Interviewer: What chemical problem does this site pose?

Designer: The target, a late embryogenesis abundant LEA-2 subgroup domain-containing protein from Rhodanobacteraceae, offers strands where glycines and hydrophobic residues lie among charged side chains. A helical minibinder has to cover the nonpolar patches while finding partners for the polar groups it buries. All structures and binding outcomes here are computational estimates, and none has been measured.

Interviewer: The target sequence is: MSIRNSIVAFAAMLALAGCGSGPVKRINPPTASIQQLVVEDDGTWRVTMRIQNFSTVPMVFGRLDATVSIDGTEVGKLAMPLGIDIVGNSAEVAETTLRVSAKLPAAGFAYQLTGDIDVSDPKKTYPFDRASRLSPVPGLKNTWR

The starting binder, our first parent, is: NLLDLTYEELRSKLRRYRRMLREAEKAGDPELYAAVYENYRKRYEYFKENFPEEFPEFDDFDQ

In silico complex, binder last:
């Protein structure tokens, strides 16, 4: 009696553990944003990009291409290899440099990125448009986050 | 986050990076290849350092 009850309960627990819905596979457009911008002494922008995978599956990222606007004015273009595998619902960072002749407002600024993110697996190129703000980091020269 | 990866998660990630290297080489894109390689190298060294007993079998088998 006890053995039969244990077998039924074990089978029911195994069925419950096995019967739950599996992970939902969702493919969602990724995005990118500026996590940090540093202007070097020679005027070069060092840009730390944050790439977000909103899908439940891993994505392999190829290249990012975007027009950069500061306070509504186009100031340059990003064209960077990512070459990174980002697991589902996660983000990673990638750094690049950009030569730009525009000067940044010390008190902070709005930016917009408009372009494309190349995903090689699952293969698709995604248009993206990201607008946000960067603020000066207290105590750091020429650094915004 | 490398700090929280299980052995199986890291192994799967390294196999994807090896595929990514082959694809970048096939595409003839040296900038992309270099970016992939640097990301692969970081994870490869982490695997070697944190899973030393499993590393020889992984490295020999997938070579």
């Amino acid at each position: 009696m006890s053995i039969r009850n244990s077998i039924v309960a074990f089978a029911a627990m195994l069925a419950l553990a096995g019967c739950g819905s599996g992970p939902v596979k969702r493919i969602n457009p990724p995005t990118a944003s500026i996590q940090q911008l540093v202007v070097e002494d020679d005027g070069t922008w060092r840009v730390t990009m944050r790439i977000q995978n909103f899908s439940t599956v891993p994505m392999v990222f190829g290249r990012l291409d975007a027009t950069v606007s500061i306070d509504g004015t186009e100031v340059g273009k990003l064209a960077m290899p990512l070459g990174i595998d980002i697991v589902g619902n996660s983000a990673e960072v990638a750094e690049t440099t950009l030569r730009v002749s525009a000067k940044l407002p010390a008190a902070g600024f709005a930016y917009q990125l408009t372009g494309d993110i190349d995903v090689s697996d699952p293969k698709k190129t995604y248009p993206f448009d990201r607008a946000s703000r960067l603020s000066p980091v207290p105590g750091l020269k020429n650094t915004w986050r | 986050n490398l700090l929280d990866l299980t052995y199986e998660e890291l192994r799967s990630k390294l196999r994807r990076y090896r595929r990514m290297l082959r694809e970048a080489e096939k595409a003839g894109d040296p900038e992309l290849y270099a970016a992939v390689y640097e990301n692969y190298r970081k994870r490869y060294e982490y695997f070697k350092e944190n899973f030393p007993e499993e590393f020889p079998e992984f490295d020999d088998f997938d070579q």

Substitutions always refer to the binder. What does M20S+E31Q+N39L do?

Designer: Predicted affinity falls sharply, and no reliable pose emerges. In the parent, M20 on helix 1 covers target V60, G83, I84 and D85. On helix 2, E31 pairs with target R63, and N39 hydrogen bonds to the target backbone at L82 and G83. The variant gives up bulk, charge and hydrogen bonding together, so any could be responsible.

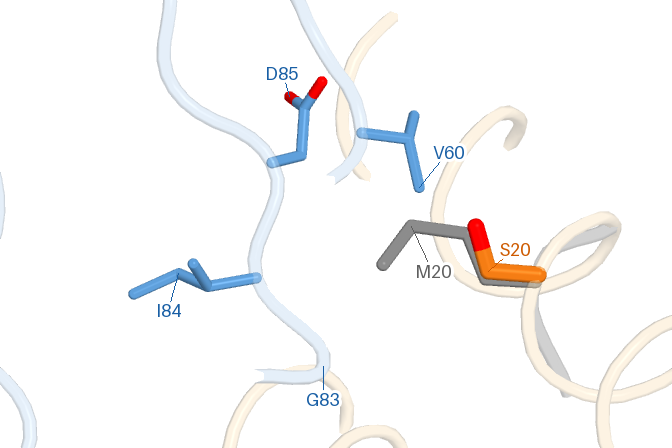
M20S overlaid on the parent's pose near target V60, G83, I84 and D85, with the old side chain gray, the new orange and target residues blue. Here and below, any dashes link polar atoms that lie close in one sampled model; some don't hold up in repeat predictions, and the text doesn't count them.

Interviewer: And K13Y+E31G+L32Q?

Designer: The modelled interaction gets much weaker. K13, on helix 1, binds both the carboxylate and backbone of target D85, which tyrosine only grazes. Glycine loses the salt bridge to target R63. Q32 gains a backbone hydrogen bond to target G62 but loses leucine's packing on P81, apparently a poor trade overall.

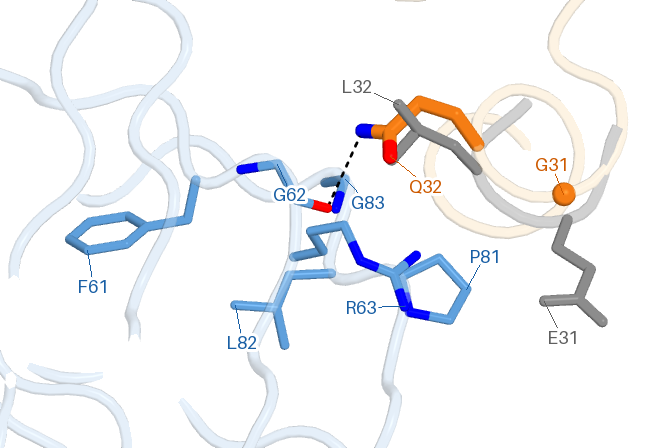
L32Q and E31G beside target G62, R63 and P81.

Interviewer: What about R16Q+V36L+N39L?

Designer: That is computed to be strongly unfavorable, leaving the placement uncertain. Glutamine cannot reproduce R16's salt bridge to target D85. Leucine may crowd the spot where V36 meets target G83, and at 39 its side chain cannot hydrogen bond.

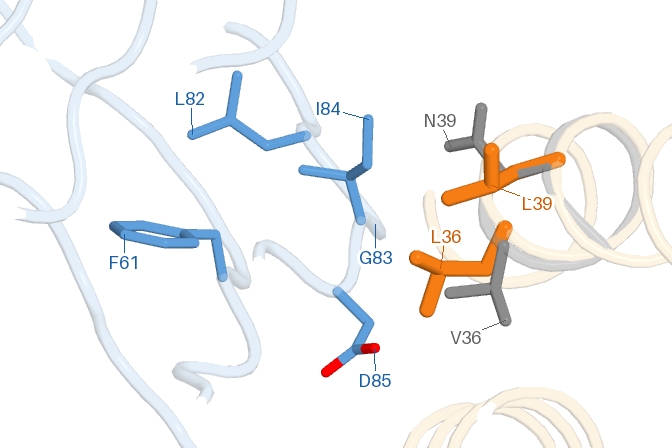
N39L and V36L on the parent's pose, near target L82, G83 and I84.

Interviewer: How does L32K+N39D fare?

Designer: Predicted affinity drops steeply, with no dependable pose. Lysine brings charge to where L32 packs on target G62 and P81. Aspartate keeps asparagine's shape but lacks its donor group, which may matter against the target backbone.

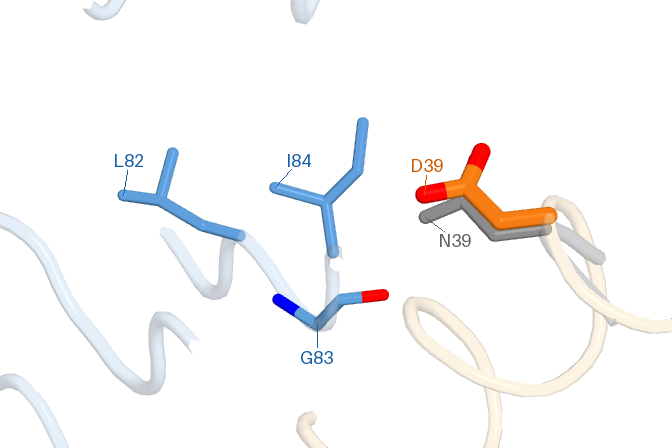
N39D on the parent's pose, beside target L82, G83 and I84.

Interviewer: And L32M+V36T?

Designer: The modelled interaction gets stronger, and this becomes the parent. Methionine keeps the packing on target G62 and P81, while threonine only brushes G83. Elsewhere, binder L5 reaches target V87, and K13 packs on D85 and adds a salt bridge to E92. The binder may seat itself better, though neither substitution can be credited alone.

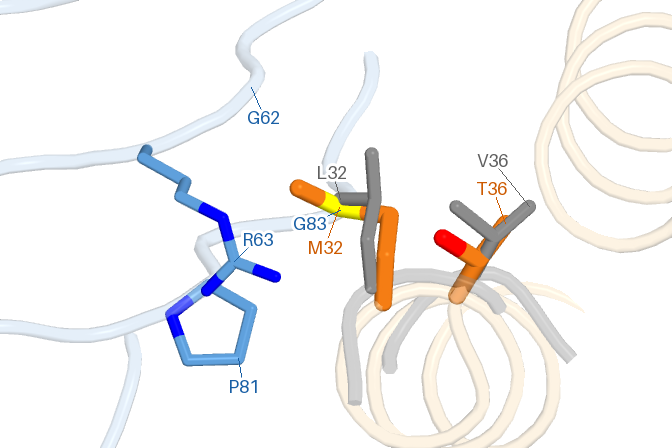
L32M and V36T against target G62, R63, P81 and G83.

Interviewer: What happens with N39T+R43Y?

Designer: Predicted affinity falls a long way. T39 still touches target I84 but loses both backbone hydrogen bonds. On the same helix, R43's salt bridge to target E92 becomes a tyrosine hydrogen bond. Binder L5, K13 and R16 also lose packing on target V87, D85 and P58 respectively, suggesting the disturbance spreads.

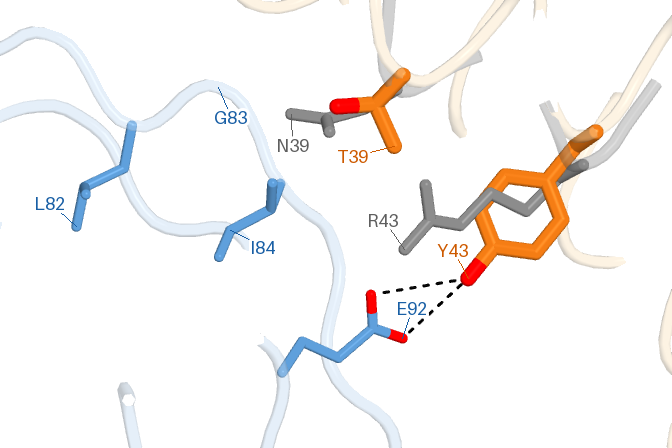
N39T and R43Y near target L82, G83, I84 and E92.

Interviewer: And K13L+D29S+A35K?

Designer: The combination is computed to be highly unfavorable, and the pose is unresolved. It removes K13's charge from target D85 and E92, and loop residue D29's charge from target R63. A long lysine also replaces the small A35 against target P81.

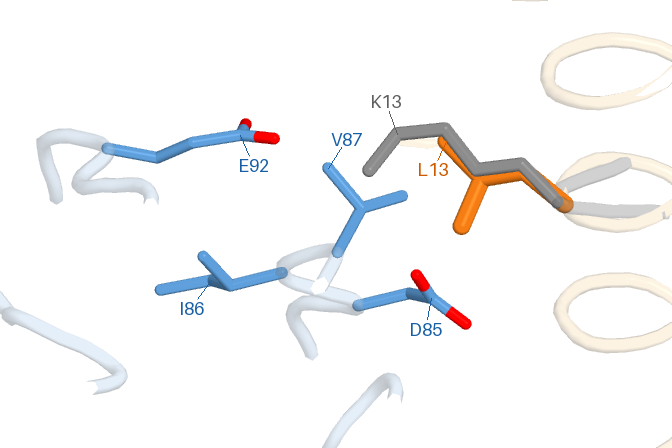
K13L on the parent's pose, near target D85 and E92.

Interviewer: What does R16F+M32Q give?

Designer: A much weaker modelled interaction, with no trustworthy placement. Phenylalanine might mimic R16's packing on target P58, but cannot pair with D85. Glutamine makes the contact with target G62 and P81 more polar.

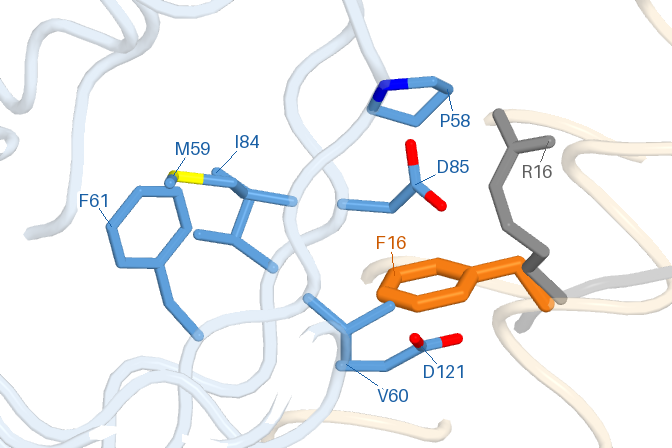
R16F on the parent's pose, near target P58, V60 and D85.

Interviewer: How about M20F+E31L+N39F?

Designer: Predicted affinity plunges, and the binder has no settled position. A ring replaces M20 over target V60, G83 and I84, while the other substitutions remove polar partners for target R63 and the L82 and G83 backbone. Hydrophobic bulk seemingly cannot compensate.

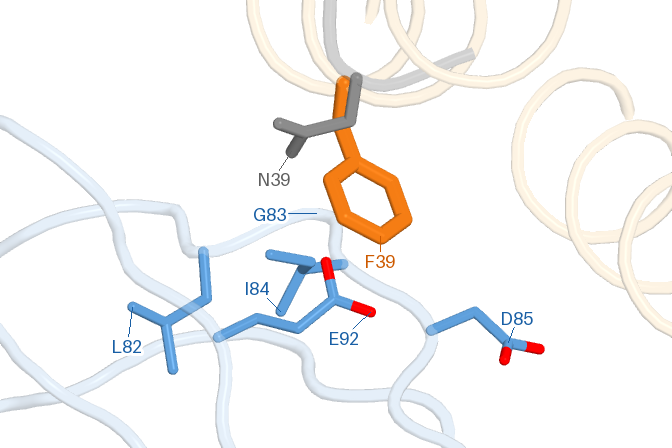
N39F on the parent's pose, near target L82, G83 and I84.

Interviewer: And D29E+E31S?

Designer: This is computed to be very unfavorable, without a credible pose. Both parent residues pair with target R63. Serine removes one charge, and the longer glutamate may misplace the other or disturb the binder's loop.

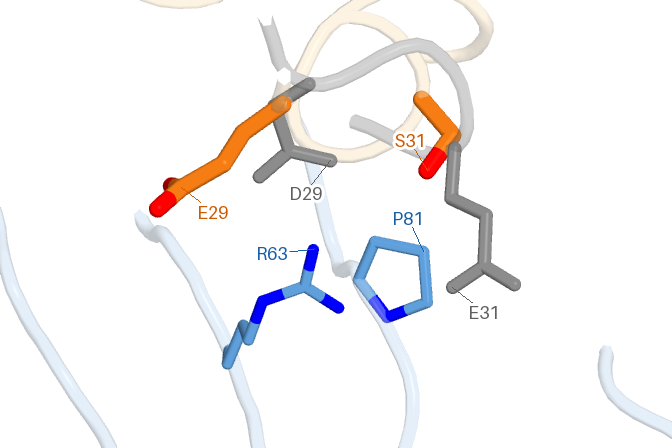
E31S and D29E on the parent's pose, beside target R63 and P81.

Interviewer: What about K13R+A35L+N39S?

Designer: The modelled interaction weakens greatly, and no pose is convincing. Arginine preserves the charge facing target D85 and E92 but changes its geometry. Leucine adds bulk at target P81, and serine may be too short for N39's backbone bonds.

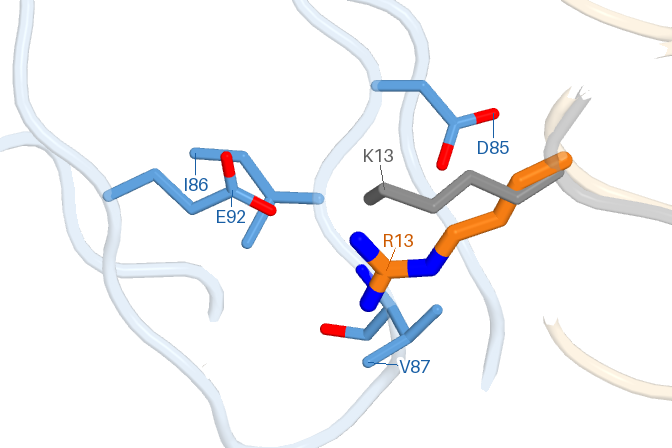
K13R on the parent's pose, near target D85 and E92.

Interviewer: And Y17V+M32H?

Designer: Predicted affinity falls heavily, leaving no reliable arrangement. Y17, on helix 1, packs on target I84 and D85 and hydrogen bonds to the D85 backbone. Valine lacks that reach and the hydroxyl, while histidine puts a polar ring by target P81.

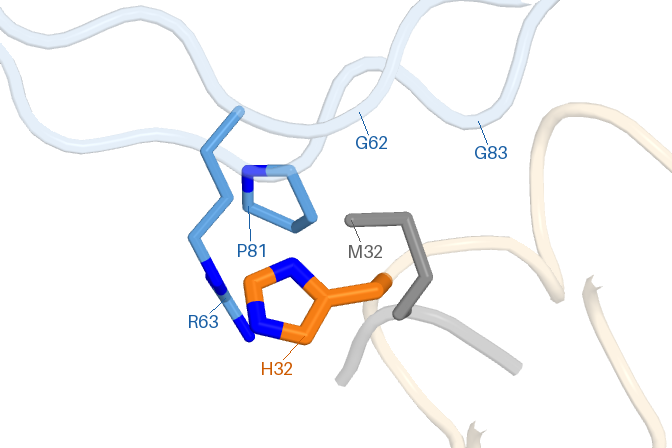
M32H on the parent's pose, near target G62, R63 and P81.

Interviewer: How does K13R+M32P+R43K do?

Designer: It is computed to be markedly unfavorable, with an uncertain pose. Both positive charges facing target E92 survive, though reshaped. Proline could distort helix 2 where M32 meets target G62 and P81, so this says little about arginine versus lysine.

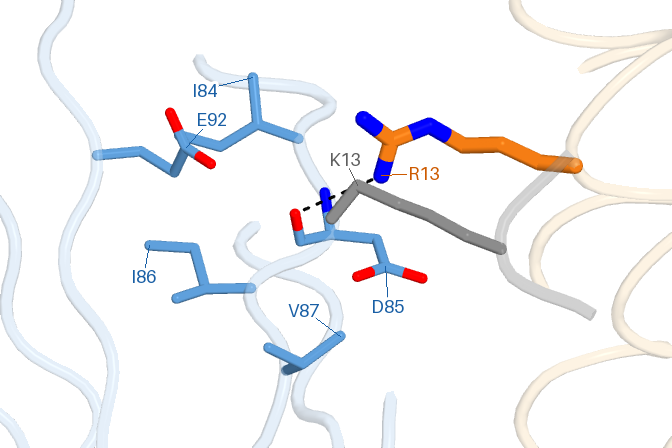
K13R near target D85, V87 and E92.

Interviewer: And Y17K+M32Q?

Designer: The modelled interaction becomes far weaker, and the placement is doubtful. Lysine could in principle pair with target D85, but it gives up the ring lying on I84. Glutamine again replaces nonpolar packing at target P81.

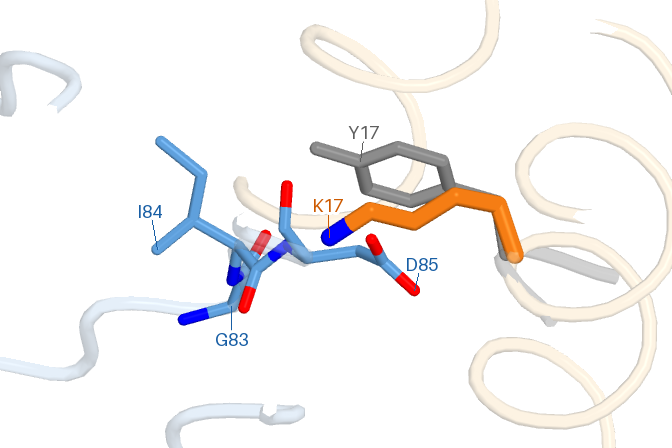
Y17K on the parent's pose, beside target G83, I84 and D85.

Interviewer: What does Y17W+R43E do?

Designer: Predicted affinity declines sharply, with no clear pose. Tryptophan stays aromatic but is larger and lacks tyrosine's hydroxyl for the target D85 backbone. Glutamate turns an attraction to target E92 into a likely repulsion.

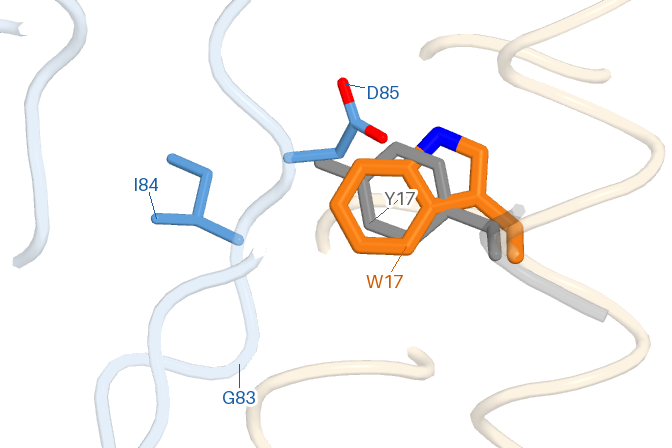
Y17W on the parent's pose, beside target G83, I84 and D85.

Interviewer: And E31Y+A35R?

Designer: Predicted affinity is about unchanged, so the parent stays. Tyrosine loses the salt bridge to target R63 and just skims P81. Arginine trades alanine's packing on P81 for packing on target L82 and hydrogen bonds to the backbone of P81 and E95. Gains and losses may cancel.

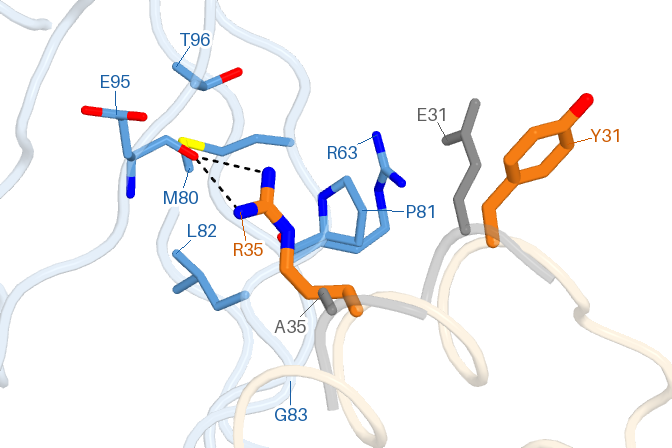
A35R and E31Y near target R63, P81, L82 and E95.

Interviewer: What about M20Y+A35V+E38A?

Designer: Predicted affinity rises, and this variant becomes the parent. Y20 keeps the contact with target V60 and reaches S120, leaving G83 and I84. V35 packs on target P81 as alanine does, and position 38 has no lasting target contact either way. Binder R16 now also packs on V60, and E31 on P81. Fuller coverage of those two nonpolar residues may explain the gain, which belongs to the set.

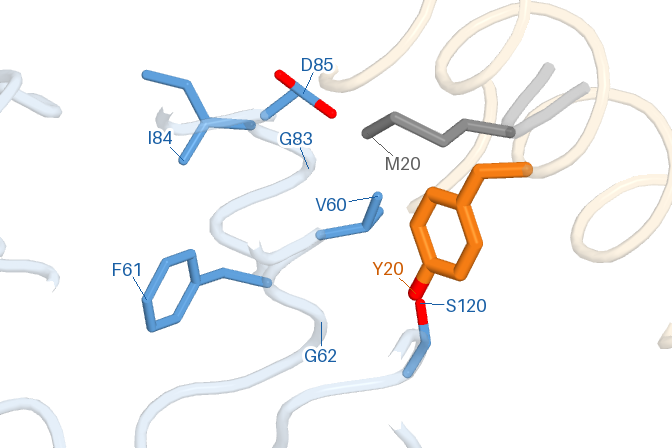
M20Y near target V60, G83, I84 and S120.

Interviewer: And E31Y+R43A?

Designer: The modelled interaction holds roughly level, and the parent is retained. Y31 keeps the packing on target P81, but the salt bridges from these positions to target R63 and E92 disappear. The contacts don't explain why that costs so little, though neither bridge appears essential here.

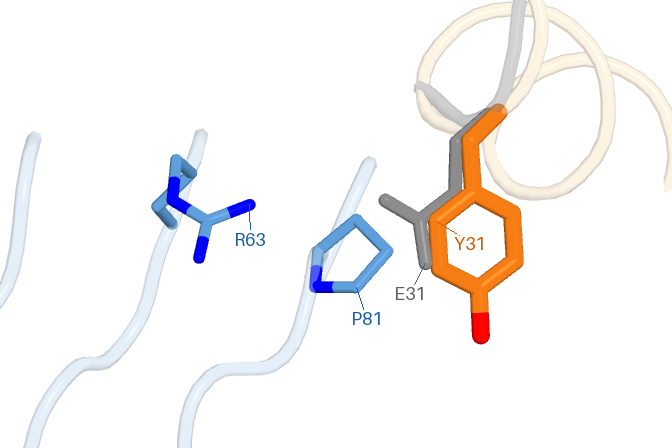
E31Y beside target R63 and P81.

Interviewer: Which design comes out best overall?

Designer: The one carrying M20Y+L32M+A35V+V36T+E38A. It has a confidently modelled interface, including a salt bridge from binder R19 to target D121, and its predicted affinity is far above the start's.

Its sequence is: NLLDLTYEELRSKLRRYRRYLREAEKAGDPEMYAVTYANYRKRYEYFKENFPEEFPEFDDFDQ

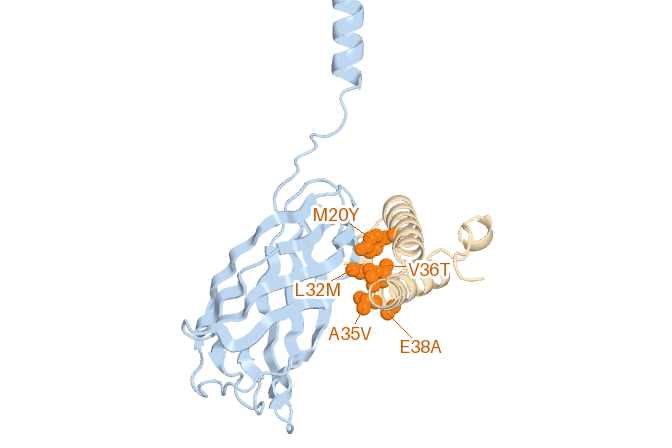
The final complex, with the target pale blue, the binder pale orange and side chains that differ from the start as orange spheres.

Interviewer: So what does this target want from a binder?

Designer: The predictions favor precise polar partners for the target strand around L82 to D85: N39 for the backbone at L82 and G83, Y17 for I84 and the D85 backbone, and positively charged K13 and R16 for D85. Every variant replacing one of these is computed to be much weaker, although each also carries other substitutions.

Around that core, they favor tyrosine at binder position 20 over target V60, methionine at 32 against G62 and P81, valine at 35 on P81, and compact threonine at 36 over G83. Binder positions 31 and 43 can give up their salt bridges in some combinations. The things to avoid appear to be polar residues or proline at 32, losing the amide at 39, and probably a negative charge facing target E92.